# Minibinder design against an Asp23/Gls24 family protein

The target is an Asp23/Gls24 family protein from Bacillota, or possibly one domain of it.

Target sequence: MEYYVVEKKNNLGEQYIELSVFQSITTHEMSKIEGVDFDGGKGAVNVEINDHNQVVIDLNICIDYGLNVGKVVNQIQSEIINTIDRYIGFRNVKVNINVNKIKF

Starting binder sequence: SNENVTELTASMDEDGDSVEFVAKYDRNMTEEEVNEALAEKLEELIEEVEEELEEGEDRRRKRRMLRIFRAMRELTLEQLEEARRER

A model of the two together, with the target as the first chain:
Amino acid sequence: MEYYVVEKKNNLGEQYIELSVFQSITTHEMSKIEGVDFDGGKGAVNVEINDHNQVVIDLNICIDYGLNVGKVVNQIQSEIINTIDRYIGFRNVKVNINVNKIKF
Amino acid sequence: SNENVTELTASMDEDGDSVEFVAKYDRNMTEEEVNEALAEKLEELIEEVEEELEEGEDRRRKRRMLRIFRAMRELTLEQLEEARRER
């Protein structure tokens, strides 16, 4: 079980956040967007911590032909980051999106 | 590390009902930034496939790829233009 560690404000100690929390938030936000699906089932969402102590979320998705890719990518990234900020108070997150398929 | 980088590789599915490609967007990007990067990468892919067509192998598949990439690029450019008019 892997954790991200955040120092609480005003020296109140440390907060431990399971990386699965970031996966759950990602899955929930994606379910709200029409015409977009995960590509690869459970393996479509990958969460890691990089060398700069950032949470990195890598998404593998497919998008229906005709959608505005820029709007979709921006919406997914913004909603995930904003939801993490609301629940955890943390914005040091990268959301990388791999558009693996365009479905006709 | 640096700015978000769009990487595109492309192949047709065996069934021919989708195009597999990887377009990686590795920072929070605006709609315009994503669509501009996508249009640029599609142009690069179109040029690569056009050169491969001149070499004469796998021509039917490559022509299908070109039609798809050109349609995607045209759609993306139209979406960029529409967004600019709405401002």
């Amino acid at each position: 079980m892997e954790y991200y560690v955040v120092e609480k404000k005003n020296n109140l100690g440390e907060q431990y956040i399971e990386l699965s929390v970031f996966q759950s938030i990602t899955t929930h936000e994606m379910s709200k967007i029409e015409g977009v699906d995960f590509d690869g089932g459970k393996g479509a969402v990958n969460v890691e911590i990089n060398d700069h102590n950032q949470v990195v979320i890598d998404l593998n998705i497919c998008i229906d032909y005709g959608l505005n890719v820029g709007k979709v990518v921006n919406q997914i990234q913004s909603e995930i980051i904003n939801t993490i900020d609301r629940y955890i108070g943390f914005r040091n997150v990268k959301v990388n999106i791999n558009v693996n398929k365009i479905k006709f | 590390s640096n700015e978000n980088v769009t990487e595109l590789t492309a192949s047709m599915d065996e069934d021919g009902d989708s195009v597999e490609f990887v377009a990686k967007y590795d920072r929070n990007m605006t709609e315009e930034e994503v669509n501009e990067a996508l249009a640029e990468k599609l142009e690069e892919l179109i040029e690569e496939v056009e050169e491969e067509l001149e070499e004469g192998e796998d021509r039917r598949r490559k022509r299908r790829m070109l039609r798809i990439f050109r349609a995607m690029r045209e759609l993306t450019l139209e979406q960029l233009e529409e967004a600019r008019r709405e401002r």

All structures and binding effects here are computed predictions, and none has been measured.

## Helix 1 and the neighbouring strand and loops

If E20V, N35H and L38F were made in the starting binder, the first parent, binding would probably be compromised. On helix 1, His35 keeps the hydrogen bonds that Asn35 makes to target Asn68 and the Gly70 backbone, and Phe38 rests on target Val69 as leucine does. On strand 1, Val20 still meets target Lys101. However, binder Glu31 loses its hydrogen bond to Asn68, so the bulkier helix may sit less well despite new contacts from helix 2.

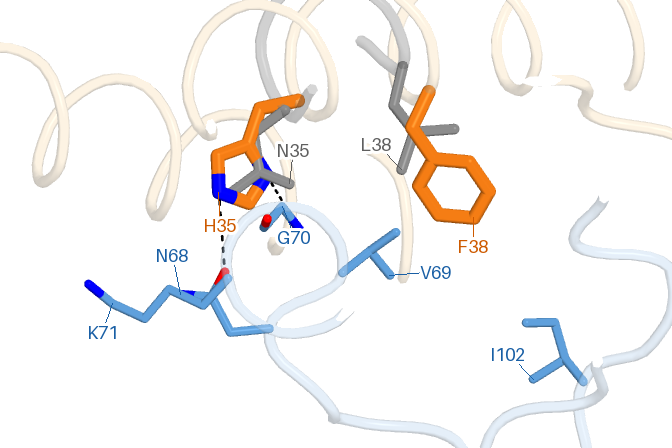
N35H and L38F near target Asn68, Val69 and Gly70, with old side chains gray, new ones orange and target residues blue. These views use one predicted model apiece and draw its polar contacts as dashes; a bond that most other predictions lack is treated as absent in the text.

The pair Y25K and V34F seems to diminish predicted affinity sharply. In the parent, Tyr25 on strand 2 lies against target Val73 and Val99, while Val34 on helix 1 fits against Val69, Gly70 and Val73. The mutant cannot be placed reliably on the target. Lysine brings a charge to this hydrophobic patch and phenylalanine may overfill it, so either could be responsible.

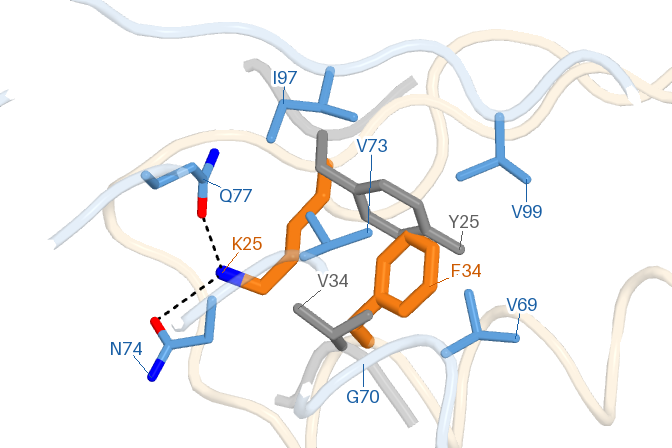
Y25K and V34F with target Val69, Gly70, Val73 and Val99.

Combining D26M with N35D renders the binder much less potent in the prediction, with no dependable bound structure. Asp26, in the loop after strand 2, only grazes target Lys94, Val95 and Asn96. Asn35 seems the likelier source of trouble, because aspartate lacks the amide NH2 that lets asparagine donate hydrogen bonds.

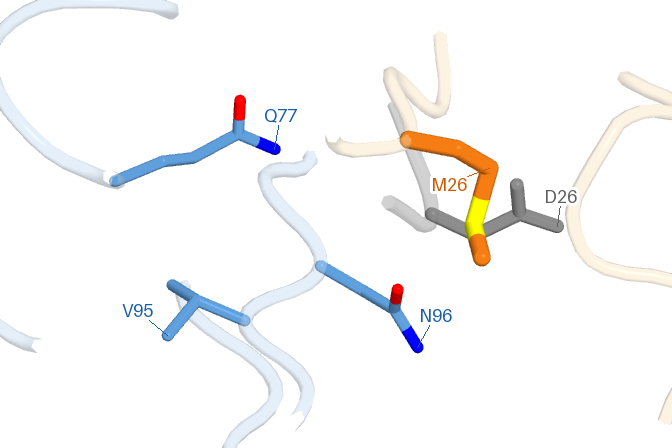
D26M beside target Gln77, Val95 and Asn96.

The binder is next changed by N35D and L75W. What follows for predicted binding is severe impairment, and the binding mode is again uncertain. Leu75 on helix 2 sits against target Gly66, where tryptophan may be too large to fit against the backbone. The recurrence of N35D adds to the suspicion against it, though it is never tested alone.

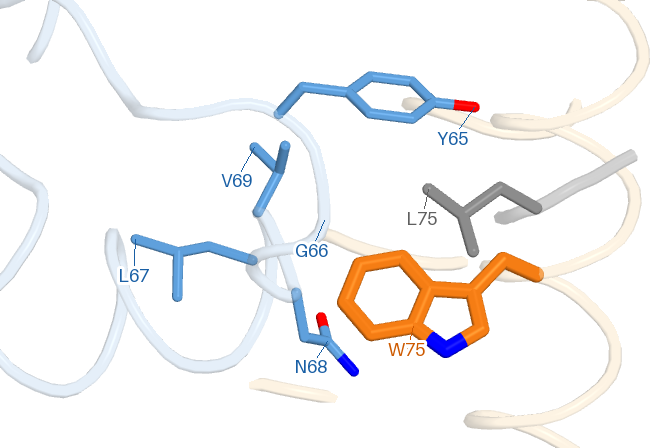
L75W beside target Tyr65, Gly66 and Leu67.

The variant with D26Y and T30Y behaves as a compromised binder in the model. Both positions are in the loop leading into helix 1. Tyr26 leans on target Asn96 and makes a backbone hydrogen bond to Gln77, while Tyr30, like threonine, hardly reaches target Asn74. These contacts do not explain the decline.

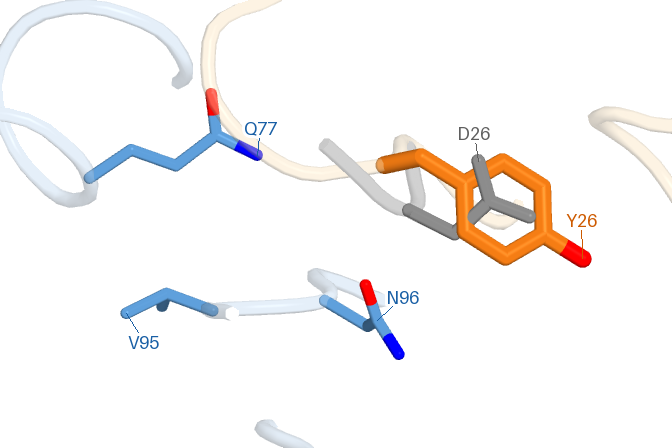
D26Y with target Gln77, Val95 and Asn96.

If F21K and N35H were made, binding would probably be badly compromised. Phe21, just past strand 1, covers target Val99 and Ile102 while its backbone pairs with Asn100. His35 is compatible with a bound structure in the first design, but no credible one emerges here, which points tentatively to the lysine on a hydrophobic surface. The starting binder remains the parent.

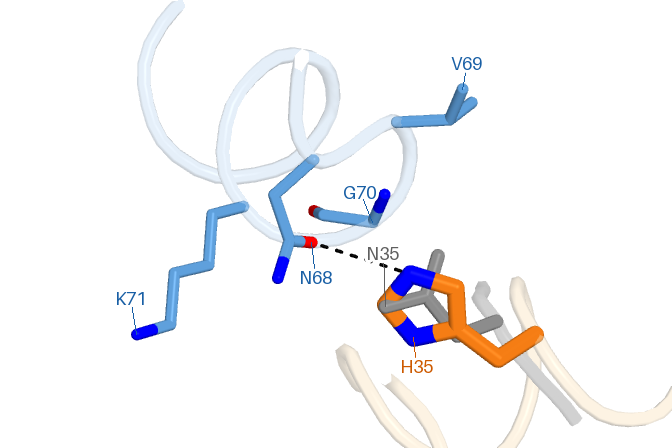
N35H beside target Asn68, Val69 and Gly70.

## The strand pairing and its surroundings

The pair K24N and R27Q seems to enhance predicted affinity. In the loop, Arg27 offers only a backbone hydrogen bond to target Gln77. Gln27 instead nestles against Gln77, Ile81 and Lys94, bonds to the Val95 backbone and uses its own backbone to bond to Asn96. On strand 2, Asn24 gives up lysine's contact with Asn96 and only skims Ile97 and Asn98.

Elsewhere, binder Glu20 gains a salt bridge to target Lys101, and the Glu31 backbone bonds to target Asn74. A neutral amide plausibly suits the vicinity of Lys94 better than arginine does, although the two mutations cannot be separated. This design becomes the parent.

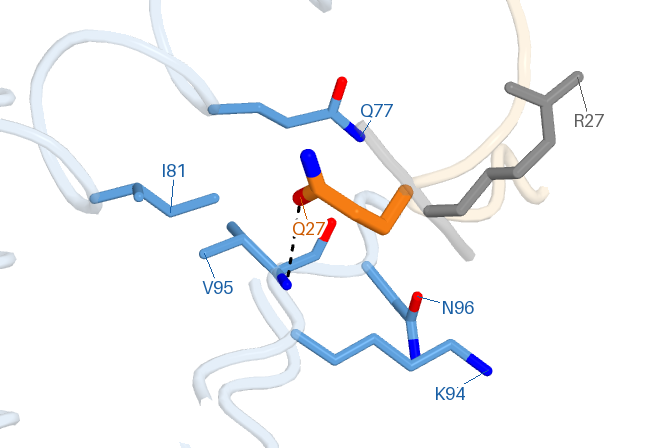
R27Q among target Gln77, Ile81, Lys94, Val95 and Asn96.

Together, V19P, Y25Q and Q79R render the binder far less potent in the prediction, leaving its placement unresolved. The backbone of Val19 pairs with target Ile102, and proline has no amide hydrogen to offer such a pairing. Gln25 removes the ring covering target Val73 and Val99, while Arg79 puts a charge where helix 2 meets target Asn68. Any of these could contribute.

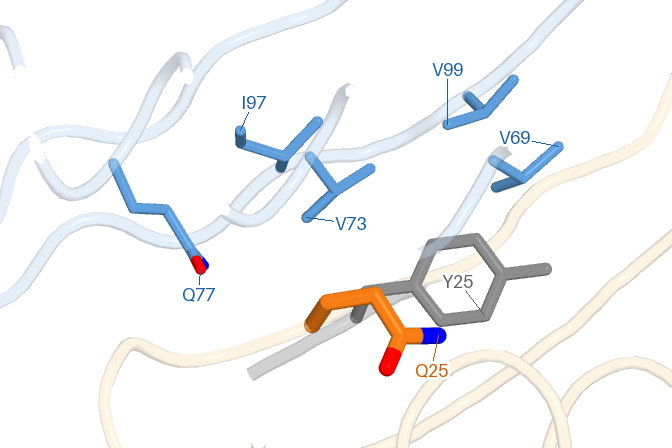
Y25Q with target Val69, Val73, Ile97 and Val99.

The binder is changed by E20Q and N24A. What follows for predicted binding is enhancement. Gln20 stays against target Lys101 but loses the salt bridge, and Ala24 has the same faint contact with Ile97 and Asn98 as asparagine. The contacts do not account for the gain, but they suggest that the salt bridge is dispensable. Both mutations pass into the new parent.

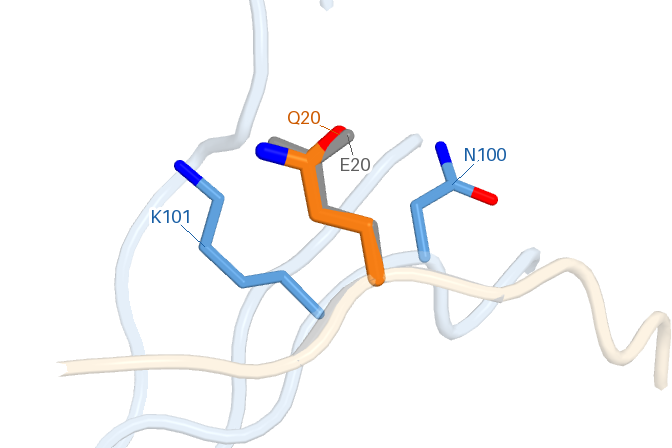
E20Q beside target Asn100 and Lys101.

The variant with N35Y and I68M behaves as a severely compromised binder in the model, with no trustworthy complex. Tyrosine probably cannot reproduce the short hydrogen bonds from Asn35 to target Asn68 and Gly70. On helix 2, methionine replaces the branched Ile68 that rests on target Phe104, which may add to the cost.

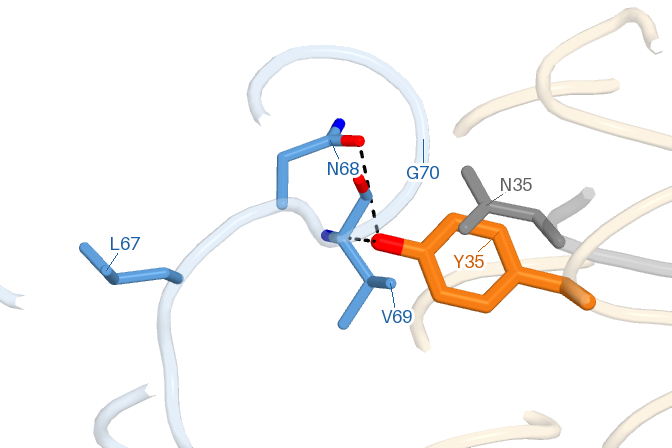
N35Y beside target Asn68, Val69 and Gly70.

If V22S, A23I and Y25F were made, binding would probably be improved. Val22, in the loop just before strand 2, scarcely meets the target, whereas Ser22 hydrogen bonds to Asn100. Ile23 keeps the backbone pairing with target Val99, and its branched side chain may stabilize the strand. Phe25 retains the contacts with Val73 and Val99 and the pairing with Ile97, and also reaches Val69. A ring without a hydroxyl plausibly suits this cluster of valines. The three share the credit and are carried forward as the parent.

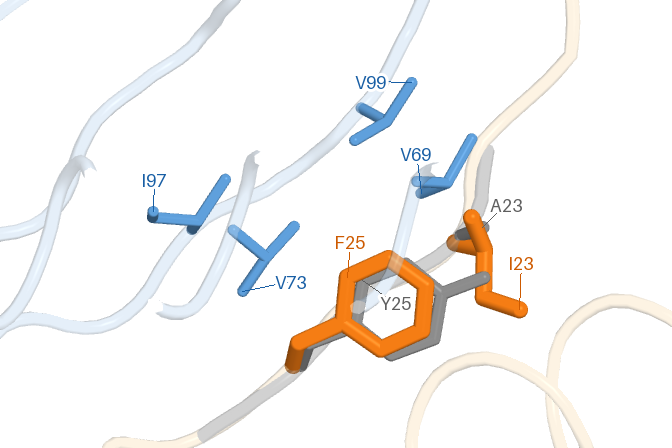
Y25F and A23I with target Val69, Val73, Ile97 and Val99.

The set A24N, K41L and E86R seems to leave predicted affinity about intact. Asn24 only brushes target Asn96, Ile97 and Asn98, and position 41 on helix 1 has no lasting target contact with either side chain. Arg86, at the end of helix 2, brings a like charge near target Lys71, and binder Ser22 loses its bond to Asn100. Neither shows a net cost, and the parent is kept.

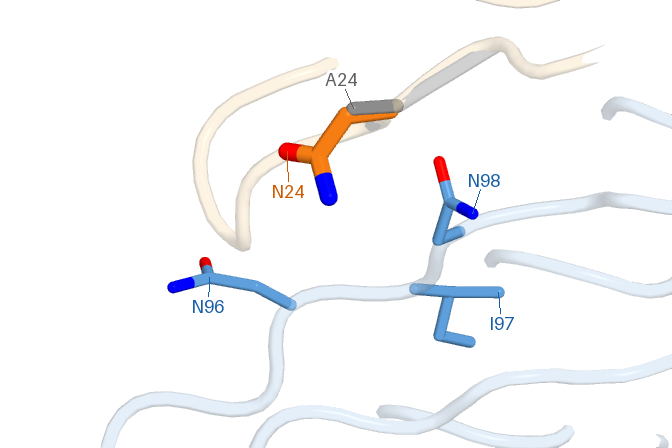
A24N beside target Asn96, Ile97 and Asn98.

## The helical face and the hydrophobic contacts

Combining E74R with Q79N renders the binder neither more nor less potent in the prediction. Both sit on helix 2. Position 74 stays clear of the target despite the charge reversal, and Asn79 touches target Asn68 as glutamine does, so a shorter amide appears sufficient. The parent is unchanged.

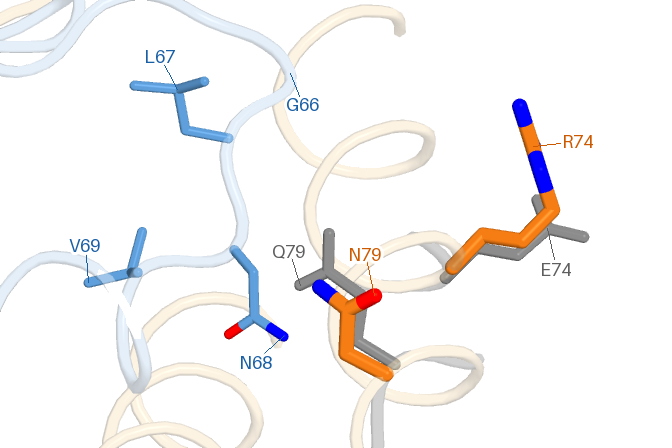
Q79N and E74R with target Gly66, Leu67 and Asn68.

The binder is changed by F21I, E31D and N35S. What follows for predicted binding is marked impairment. Ile21 keeps the backbone pairing with target Asn100 and touches Val99 as well as Ile102. On helix 1, the shorter Asp31 no longer bonds to target Asn68, and Ser35 loses the bonds to both Asn68 and Gly70. Binder Ser22 and Gln27 also lose their bonds to Asn100 and Asn96, though Ser22 gains a backbone bond to Val99. Loosening helix 1 from Asn68 is a plausible cause.

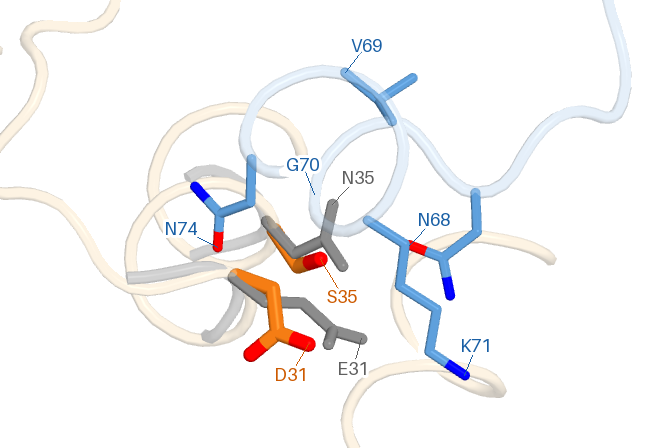
E31D and N35S with target Asn68, Gly70, Lys71 and Asn74.

The variant with D17L and F25I behaves as a compromised binder in the model. Leu17, in the loop before strand 1, preserves the backbone pairing with target Phe104. Ile25 still pairs with Ile97 and touches Val73, but no longer reaches Val69 or Val99. Although binder Ile23 now meets Val99, the result suggests that position 25 needs the breadth of a ring as well as hydrophobicity.

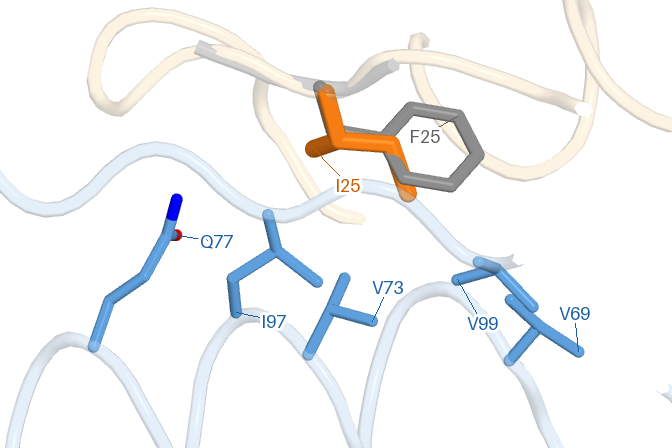
F25I with target Val69, Val73, Ile97 and Val99.

If F21E and D26R were made, binding would probably be heavily compromised. Glu21 keeps the backbone bond to target Asn100 but loses the side-chain contact with Ile102, and binder Ser18 comes away from target Lys101. Arg26 makes the same backbone bond to Gln77 as aspartate. As with lysine earlier, a charge at position 21 seems poorly matched to this nonpolar surface.

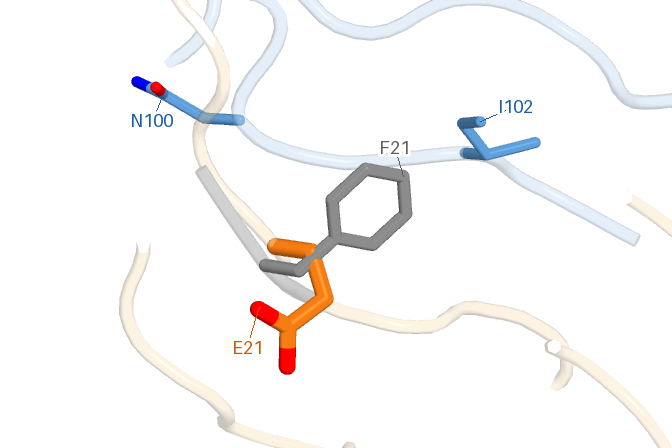
F21E beside target Asn100 and Ile102.

The pair V19A and D26L seems to diminish predicted affinity. Ala19 still pairs with the backbone of target Ile102 and touches Phe104, but it is too short to reach the Ile102 side chain. Leu26 keeps the backbone bond to Gln77. The lost hydrophobic contact is a reasonable explanation, although every design that replaces Asp26 also fares worse than its parent.

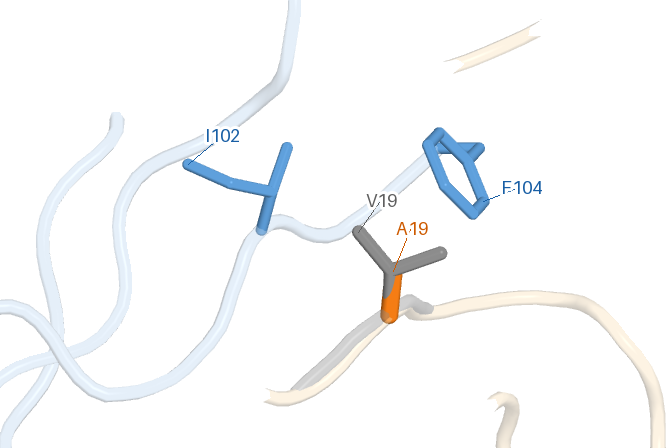
V19A beside target Ile102 and Phe104.

Together, I23V, R64V and Q79K render the binder less potent in the prediction. Val23 preserves the backbone pairing with target Val99. On helix 2, Val64 loses arginine's slight contact with Phe104, and Lys79 still lies against target Asn68. The contacts change too little to identify a cause.

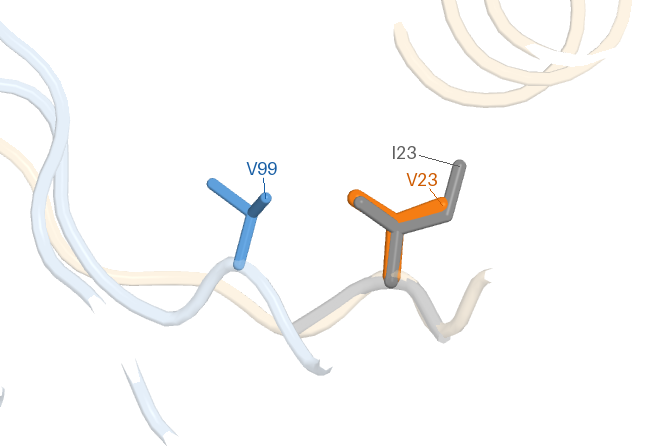
I23V beside target Val99.

The binder is changed by D17E and E31D. What follows for predicted binding is essentially no net effect, and the parent stays. Glu17 keeps the backbone pairing with target Phe104. Asp31 gives up the bond to Asn68 but stays against Gly70 and Lys71 and bonds to Asn74. Binder Phe25 slips off Val69, and Gln27 loses its bond to Asn96. Since E31D is tolerated here, the earlier large loss with F21I and N35S more likely involves one or both of those mutations.

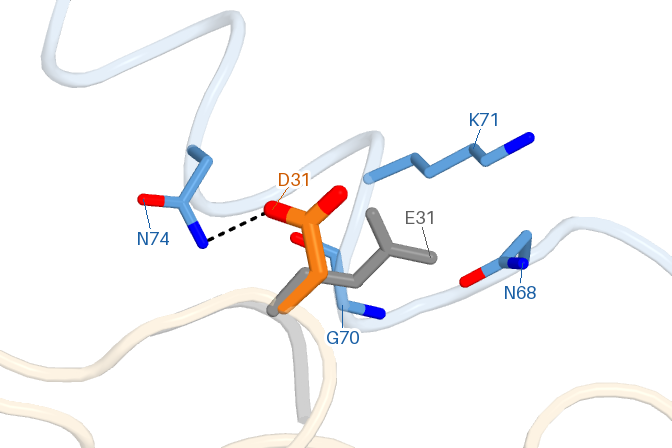
E31D with target Asn68, Gly70, Lys71 and Asn74.

## The complete interface

The best design carries E20Q, V22S, A23I, K24A, Y25F and R27Q. It is predicted to bind far better than the starting binder, and its interface is modelled with confidence.

Final binder sequence: SNENVTELTASMDEDGDSVQFSIAFDQNMTEEEVNEALAEKLEELIEEVEEELEEGEDRRRKRRMLRIFRAMRELTLEQLEEARRER

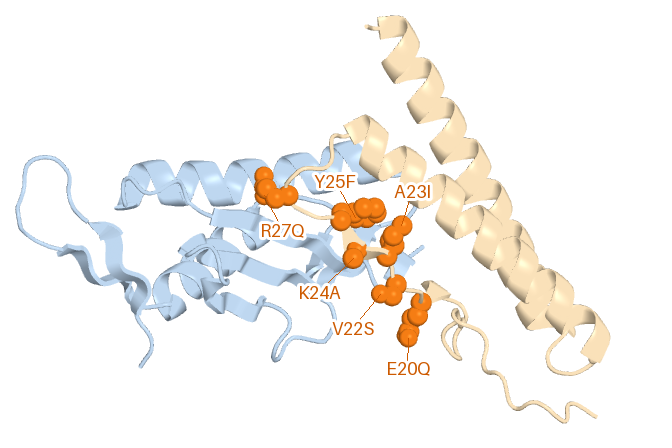
The final complex, with the target pale blue, the binder pale orange and side chains that differ from the start as orange spheres.

The predictions favor a binder that pairs with the target's strand from Ile97 to Phe104, using the backbones of binder positions 17, 19, 21, 23 and 25. Hydrophobic side chains back up this pairing: valine at 19 and phenylalanine at 21 against target Ile102, and an aromatic ring at 25 over Val69, Val73 and Val99. The best design adds isoleucine at 23 and neutral polar residues at 20, 22 and 27, with Gln27 reaching target Gln77, Ile81 and the Val95 backbone.

On the helices, the predictions favor Asn35 bonding to target Asn68 and Gly70, flanked by Val34 and Leu38 on Val69. Ile68, Met72 and Leu75 of the binder cover target Phe104, Tyr65 and Gly66, respectively. Position 31 accepts either acid, and position 79 either amide.

The substitutions to avoid, with the caveat that each is tested alongside others, are charges at 21 or 25, a smaller side chain at 19 or 25, proline in the paired strand, large aromatics at 34, 38 or 75, positive charge at 79, and replacements of Asp26 or Asn35.